Side chains at the interface of a minibinder and a TetR-type protein

The target, an HTH TetR-type domain-containing protein from Mycobacteriales, had this sequence: MTQQAIEPIRQAKRPLRADAVQNRARLLDVAYATFAELGFGAPVDEIARRAGVGAGTVYRHFPTKEQLFLAVVAVRVDQVLGRAEELLRTAPPEEAFFTFFTETVDCGATDQGFADALESSGIELPEVEERFQEVVRVLFAQAQQAGTLREDLVPEDVKFLMKGCFAAQRYLVDRSRGSFLMSVVLDGMRPRR

The starting binder, a helical miniprotein of 63 residues, had this sequence: SLKEELEKLVEESDEYIAEMFGEKIAEKLDKQYQDIIENGDEEQLERLLESLYFWIEFFEERQ

The two are predicted to dock like this:
């Protein structure tokens, strides 16, 4: 006997279809890039156009721009936290912090544009900020305990060092020069001997 | 019913949203969701269902 739908099984439990998951993921990737380029004011119609879908399709998933924006934040935070957890599990403990730092800075042009969009939105996300800072503290402490990170830094210094590297990448046209300056910062975080 | 299912999904997503973004954001989204449940037409209810599945699926994958 084929089960009739009991109380909304067909609607309550939505199967993961590969095409639906891929379309939503691509929409969020496009939204991230569009917000980073155009700010929080980016029109939903423009996001839809860049994603190759109609605006109605966007609103089907995210009824408001704020909800779309928060979904983008959620995905990005999950990516950052997931990568940090992966590094803690798989990378040498003496190097995980430096890998995380480098990867975060290498994504910096787009991430800086998105951070500007978040600021212009007026949305404050202190819980998200604290989760990021906690990840930094864990990686930092591990590297310092391993002896690869100089003892006179504190975890709170990391964001300013990252901001400096972001600024170099933002204002320097020559990417090899930006990479060189990041290497100077990375070397400077090592113990002085 | 659809509205009963939506209210259950809203309650579940509210807990996850509050954990990630804090109570202020969760309360703001909850008000938007409840307005749709009370006043929305069929198309709006279907959109809400899709939106709530995003949050539920997103957070369940992290459990």
């Amino acid at each position: 006997m084929t089960q009739q739908a009991i109380e909304p099984i067909r609607q309550a439990k939505r199967p993961l279809r590969a095409d639906a998951v891929q379309n939503r993921a691509r929409l969020l990737d496009v939204a991230y890039a569009t917000f980073a380029e155009l700010g929080f004011g980016a029109p939903v119609d423009e996001i839809a156009r860049r994603a190759g879908v109609g605006a109605g399709t966007v609103y089907r998933h995210f009824p408001t721009k704020e909800q779309l924006f928060l979904a983008v934040v959620a995905v990005r935070v999950d990516q950052v936290l997931g990568r940090a957890e992966e590094l803690l599990r798989t990378a040498p403990p003496e190097e995980a912090f430096f890998t995380f730092f480098t990867e975060t800075v290498d994504c910096g042009a787009t991430d800086q544009g998105f951070a500007d969009a978040l600021e212009s939105s007026g949305i404050e996300l202190p819980e998200v900020e604290e989760r990021f800072q906690e990840v930094v503290r864990v990686l930092f402490a591990q590297a310092q305990q391993a002896g690869t990170l100089r003892e006179d830094l504190v975890p709170e210094d990391v964001k300013f060092l990252m901001k400096g590297c972001f600024a170099a990448q933002r204002y320097l046209v020559d990417r090899s020069r930006g990479s060189f300056l990041m290497s100077v910062v990375l070397d400077g975080m090592r113990p002085r001997r | 019913s659809l509205k009963e299912e939506l209210e259950k999904l809203v309650e579940e997503s509210d807990e996850y949203i509050a954990e990630m973004f804090g109570e202020k954001i969760a309360e703001k989204l909850d008000k938007q969701y409840q307005d749709i449940i009370e006043n929305g037409d069929e198309e709006q209810l279907e959109r809400l269902l899709e939106s709530l599945y995003f949050w539920i699926e997103f957070f369940e994958e992290r459990q």

The site centred on a helical stretch of the target, with hydrophobic L70, A71, V73 and A74 between polar E66 and Q67 at one end and D78 at the other. Around it lay the target's R24, R60, L125 and V128. All structures and outcomes here were computed, not measured in an assay. Each trial changed the running best, initially the starting binder.

In trial 1, the binder was altered by E to K at position 60, in helix 3. Its predicted grip stayed about as it was. Neither side chain touched the target steadily, which probably explains why reversing the charge mattered so little. The change was not kept.

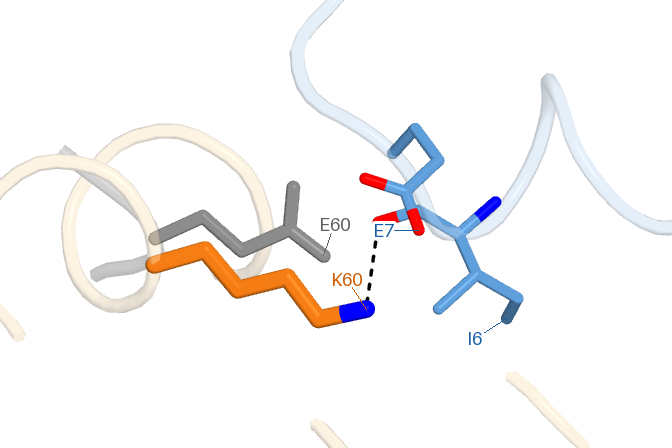
E to K at binder position 60 near target I6 and E7, with the old side chain gray, the new one orange and target residues blue. The close-ups each come from a single predicted structure, whose polar contacts are dashed; the text counts only contacts that most of the models share.

Following K to R at position 28, F to Y at 58 and R to Y at 62 in trial 2, the binder was expected to bind less tightly. R28 preserved the salt bridge to the target's E66. Y58 hydrogen-bonded to the backbone of target A74 and V75, but both it and Y62 lost contact with target D78, and the pose shifted. Losing the salt bridge from position 62 may have contributed.

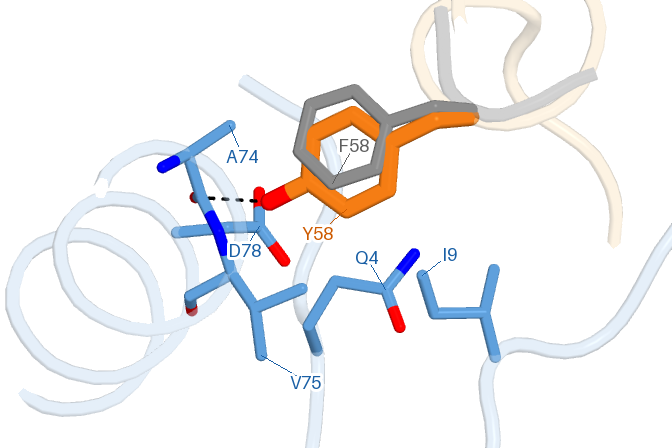
F to Y at position 58, with target A74, V75 and D78.

Next to the running best, trial 3's variant, E to Y at position 50 in helix 3, was predicted to bind about equally well. The tyrosine still lay against the target's R60 and also reached its H61. The added contact brought no evident benefit, and the starting binder stayed.

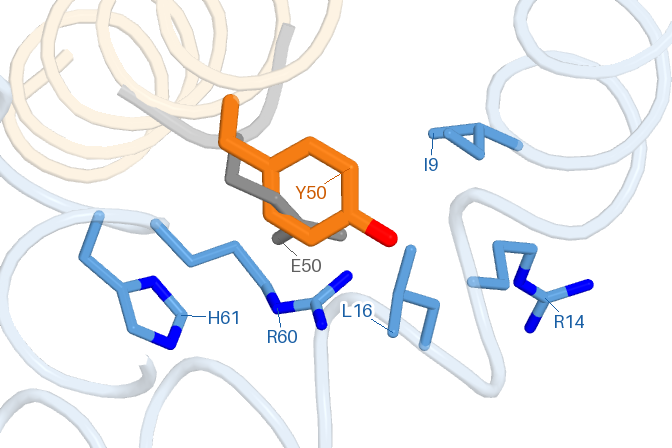
E to Y at position 50, with target R60 and H61.

Trial 4's changes, M to L at position 20 and F to V at 58, hurt predicted binding. Both original residues had rested on the target's A74, and F58 also covered its V75 and D78. Shorter, branched side chains may have left this surface unfilled, but the variant could not be placed reliably.

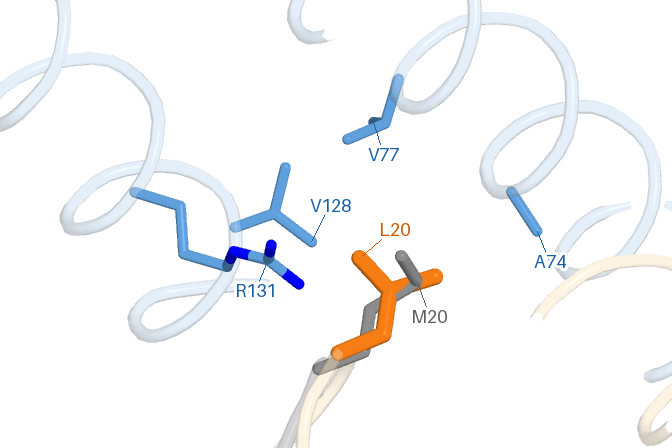
M to L at position 20, with target A74, V77, V128 and R131.

In trial 5, the binder received L to F at position 2, E to D at 5 and Q to M at 32. Its modelled grip was greatly loosened, and its placement became uncertain. L2 had made no lasting contact, while E5 had touched target A12. Methionine could not replace Q32's hydrogen bond to target Q67, one possible cause.

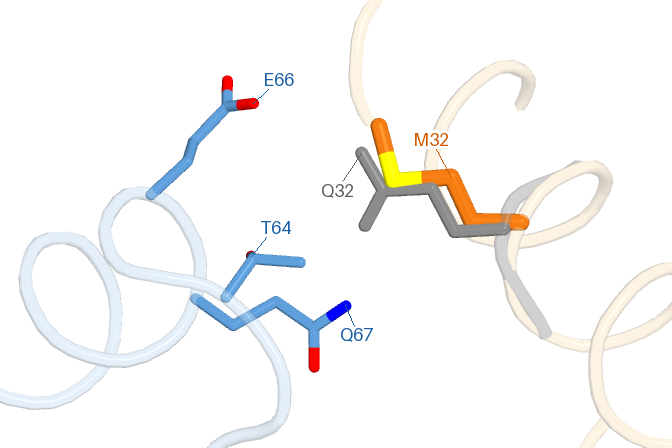
Q to M at position 32, laid onto the earlier pose, with target T64, E66 and Q67.

After G to M at position 22 and Y to F at 53 in trial 6, the binder was expected to bind far less tightly. G22, in a loop, had only grazed target E127, while Y53 had hydrogen-bonded to the backbone of target A12. Stiffening the loop or removing the hydroxyl could have been responsible, but no dependable pose emerged to tell them apart.

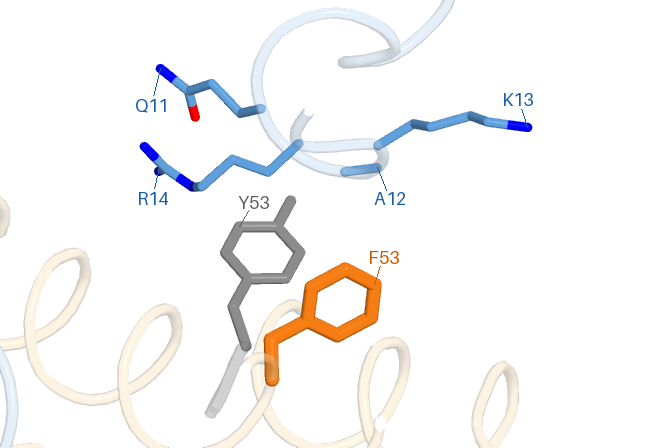
Y to F at position 53, laid onto the earlier pose, with target A12, K13 and R14.

Compared with the running best, trial 7's variant, Q to M at position 32 and R to H at 62, was predicted to bind much worse and had no trustworthy pose. The old residues had provided a hydrogen bond to target Q67 and a salt bridge to target D78. Methionine at 32 had now featured in two large losses, though never alone.

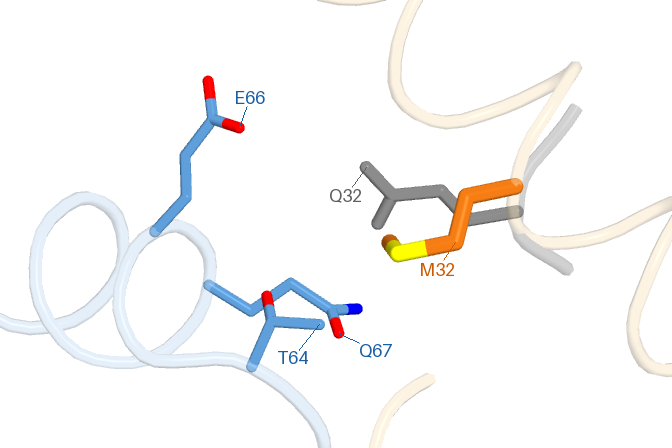
Q to M at position 32, with target T64, E66 and Q67.

Trial 8's changes, E to Y at position 5 and E to R at 57, hurt computed binding. Y5 touched target I9 instead of A12. R57 gave up the salt bridge to target R24, reaching instead the target's L16 and the backbone of its R14. These new contacts apparently did not compensate.

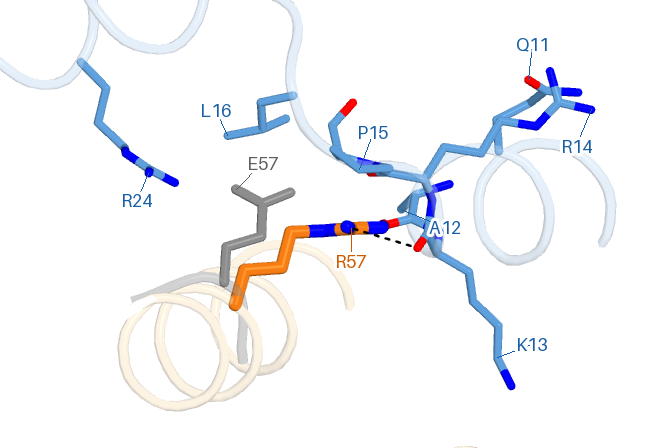
E to R at position 57, with target R14, L16 and R24.

In trial 9, the binder was altered by F to K at position 21, R to S at 47 and E to D at 50. Its predicted grip weakened sharply, leaving no credible pose. R47 had lain against target Y59 and R60, and E50 against that same arginine. F21 had sat among the target's L70, V73, A74, L125 and V128, where burying a charge would be costly, so lysine was a likely culprit.

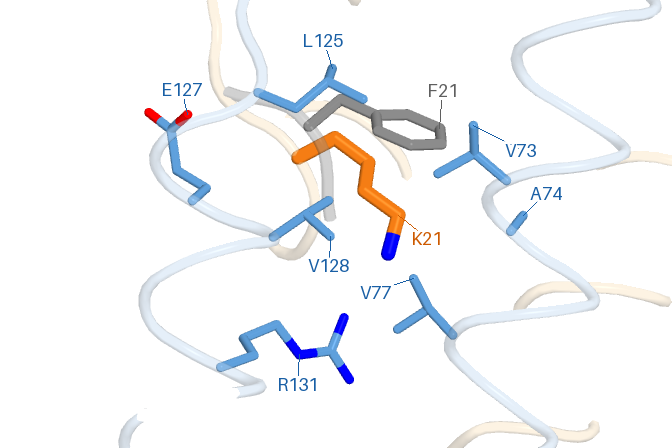
F to K at position 21, laid onto the earlier pose, with target V73, A74, L125 and V128.

Following E to K at position 57 in trial 10, the binder was expected to bind less tightly. The salt bridge to target R24 vanished and the lysine merely brushed target L16, although binder E50 gained a bridge to target R60. Together with trial 8, this single change suggested that the nearby arginine favored an acidic partner.

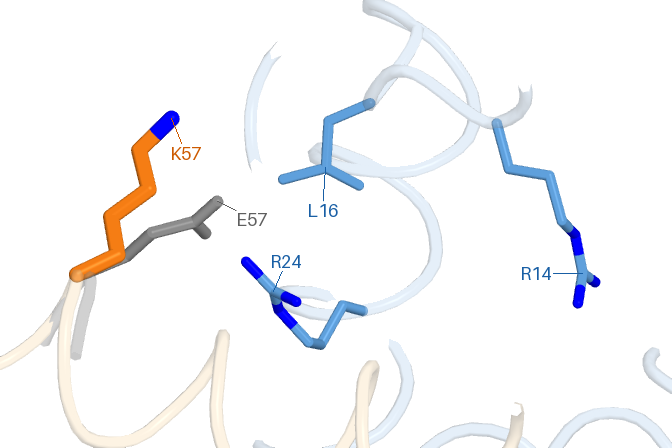
E to K at position 57, with target R14, L16 and R24.

Against the running best, trial 11's variant, I to L at position 25, K to M at 28 and R to Q at 47, was predicted to bind worse. L25 moved from target L125 to L70 and I123, and Q47 retained contact with target Y59 and R60. M28 still touched target E66 but could not form a salt bridge, perhaps the costliest difference.

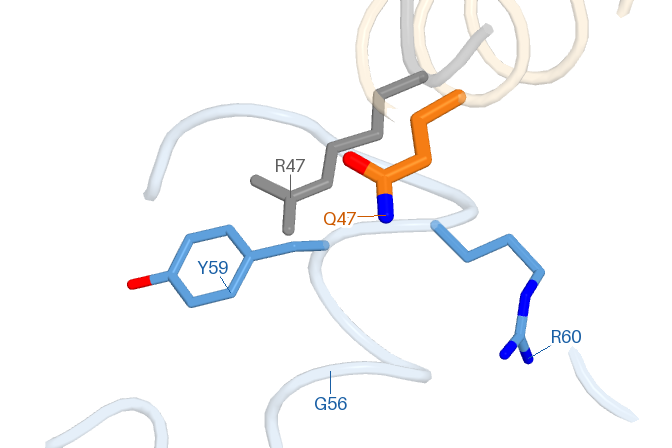
R to Q at position 47, with target G56, Y59 and R60.

Trial 12's changes, F to N at position 21 and I to P at 25, badly hurt predicted binding, and the pose was unresolved. Asparagine offered a small polar group to the hydrophobic patch that F21 had filled. Proline replaced a residue touching target L125 and may also have distorted helix 2.

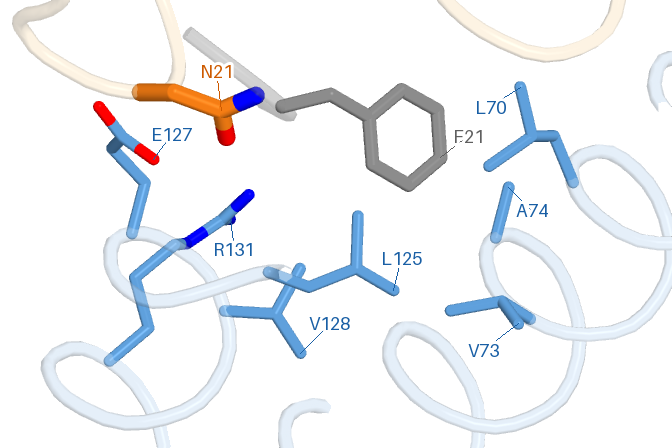
F to N at position 21, laid onto the earlier pose, with target L70, V73, A74, L125 and V128.

In trial 13, the binder received E to D at position 50 and S to G at 51. Its modelled grip was tightened, making this the running best. D50 hardly reached target R60. S51 had contacted target P63 and the backbone of H61, whereas G51 hydrogen-bonded through its own backbone to target Q67, and binder Q32 switched from Q67 to T64. Smaller residues may have let helix 3 settle differently, though neither change was tested alone.

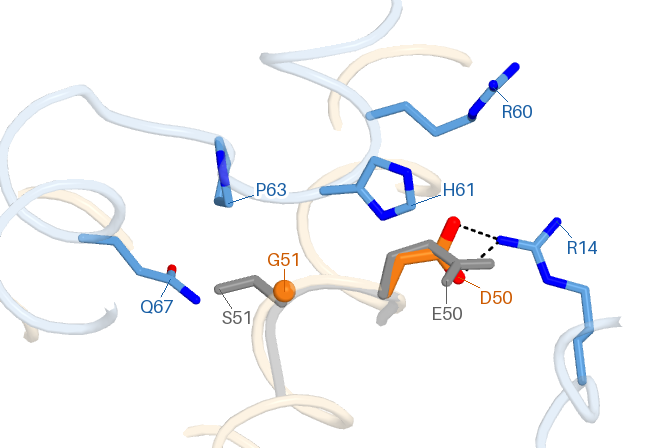
S to G at position 51 and E to D at 50, with target R60, H61, P63 and Q67.

After M to F at position 20 in trial 14, the binder was expected to bind more tightly. The ring kept methionine's contacts with target A74 and V77 and extended to V128, while the binder's backbone at 19 and 20 hydrogen-bonded to target R131. Fuller coverage of the hydrophobic patch plausibly explained the gain, and F20 was carried forward.

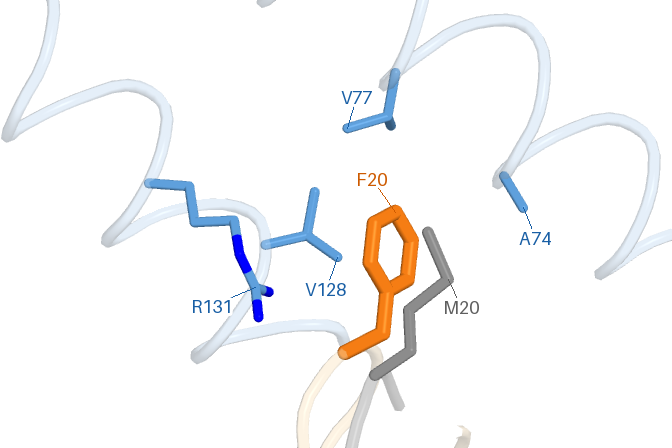
M to F at position 20, with target A74, V77, V128 and R131.

Next to the running best, trial 15's variant, E to Q at position 7, I to V at 25 and D to N at 30, was predicted to bind better. V25 rested on target L70 instead of L125. Positions 7 and 30 shed negative charges but had no steady target contact before or after. The contacts did not settle which change helped, and all three were kept.

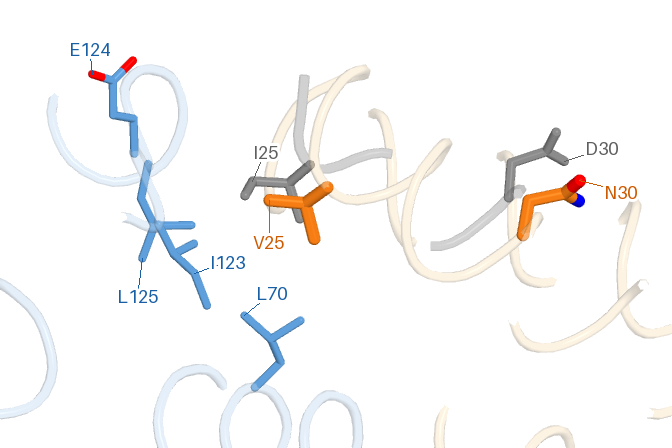
I to V at position 25 and D to N at 30, with target L70, I123 and L125.

Trial 16's changes, F to M at position 20, Q to E at 32 and Y to F at 33, severely hurt computed binding. M20 retained only target A74, and F33 lost tyrosine's hydrogen bond to target Q67. Q32 had bonded to target T64 and E66, whereas E32 bonded to Q67 and brought its negative charge close to E66. Each could have contributed.

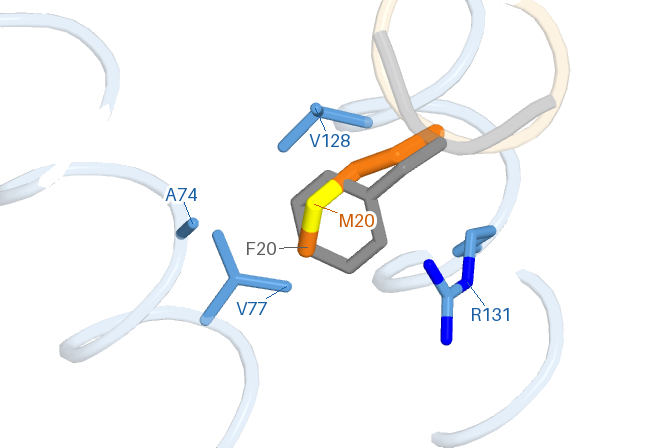
F to M at position 20, with target A74, V77, V128 and R131.

In trial 17, the binder was altered by L to S at position 29, in helix 2. Its predicted grip was loosened. Leucine had lain across target E66, Q67 and L70. Serine hydrogen-bonded to Q67, but the bonds from binder Q32 to target T64 and from binder G51 to Q67 disappeared. Leucine's bulk seemed to support the surrounding polar network.

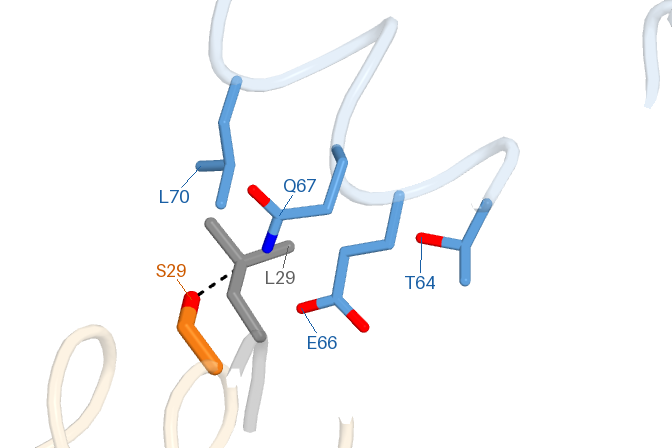
L to S at position 29, with target T64, E66, Q67 and L70.

Following L to S at position 29 and Q to E at 32 in trial 18, the binder was expected to bind far less tightly. S29 scarcely touched target L70, and E32 kept the bond to target T64 but sat near the acidic E66. The loss exceeded that with serine alone, suggesting an added cost from charge repulsion.

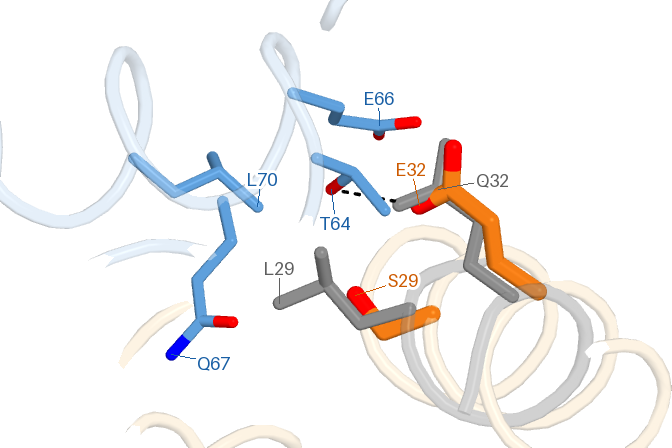
Q to E at position 32 and L to S at 29, with target T64, E66, Q67 and L70.

The best design came from trial 15 and carried Q7, F20, V25, N30, D50 and G51. It had a confidently modelled interface and was predicted to bind far better than the start. Its sequence was: SLKEELQKLVEESDEYIAEFFGEKVAEKLNKQYQDIIENGDEEQLERLLDGLYFWIEFFEERQ

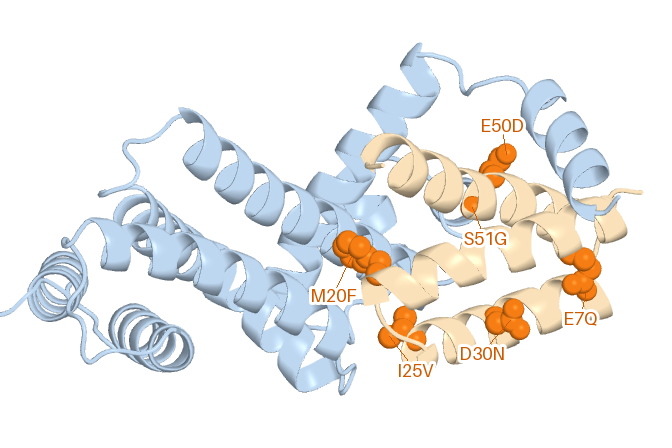
The final complex, with the target pale blue, the binder pale orange and side chains that differ from the start as orange spheres.

Overall, the predictions favored a hydrophobic centre, with binder F20 and F21 covering the target's patch from L70 to V77 and its V128, and V25 and L29 against its L70. Binder F54, W55 and F58 completed this face, although the first two were never varied. At the rim they favored complementary charges, most clearly binder E57 opposite target R24, and more tentatively K28 opposite E66 and R62 opposite D78. Near the target's T64, E66 and Q67 they favored neutral hydrogen bonding from binder Q32, Y33 and the backbone of G51, which arrived together with D50. They argued against a positive charge at binder position 57, a negative charge at 32, serine at 29 and, from combined changes only, polar residues at 21 or methionine at 32.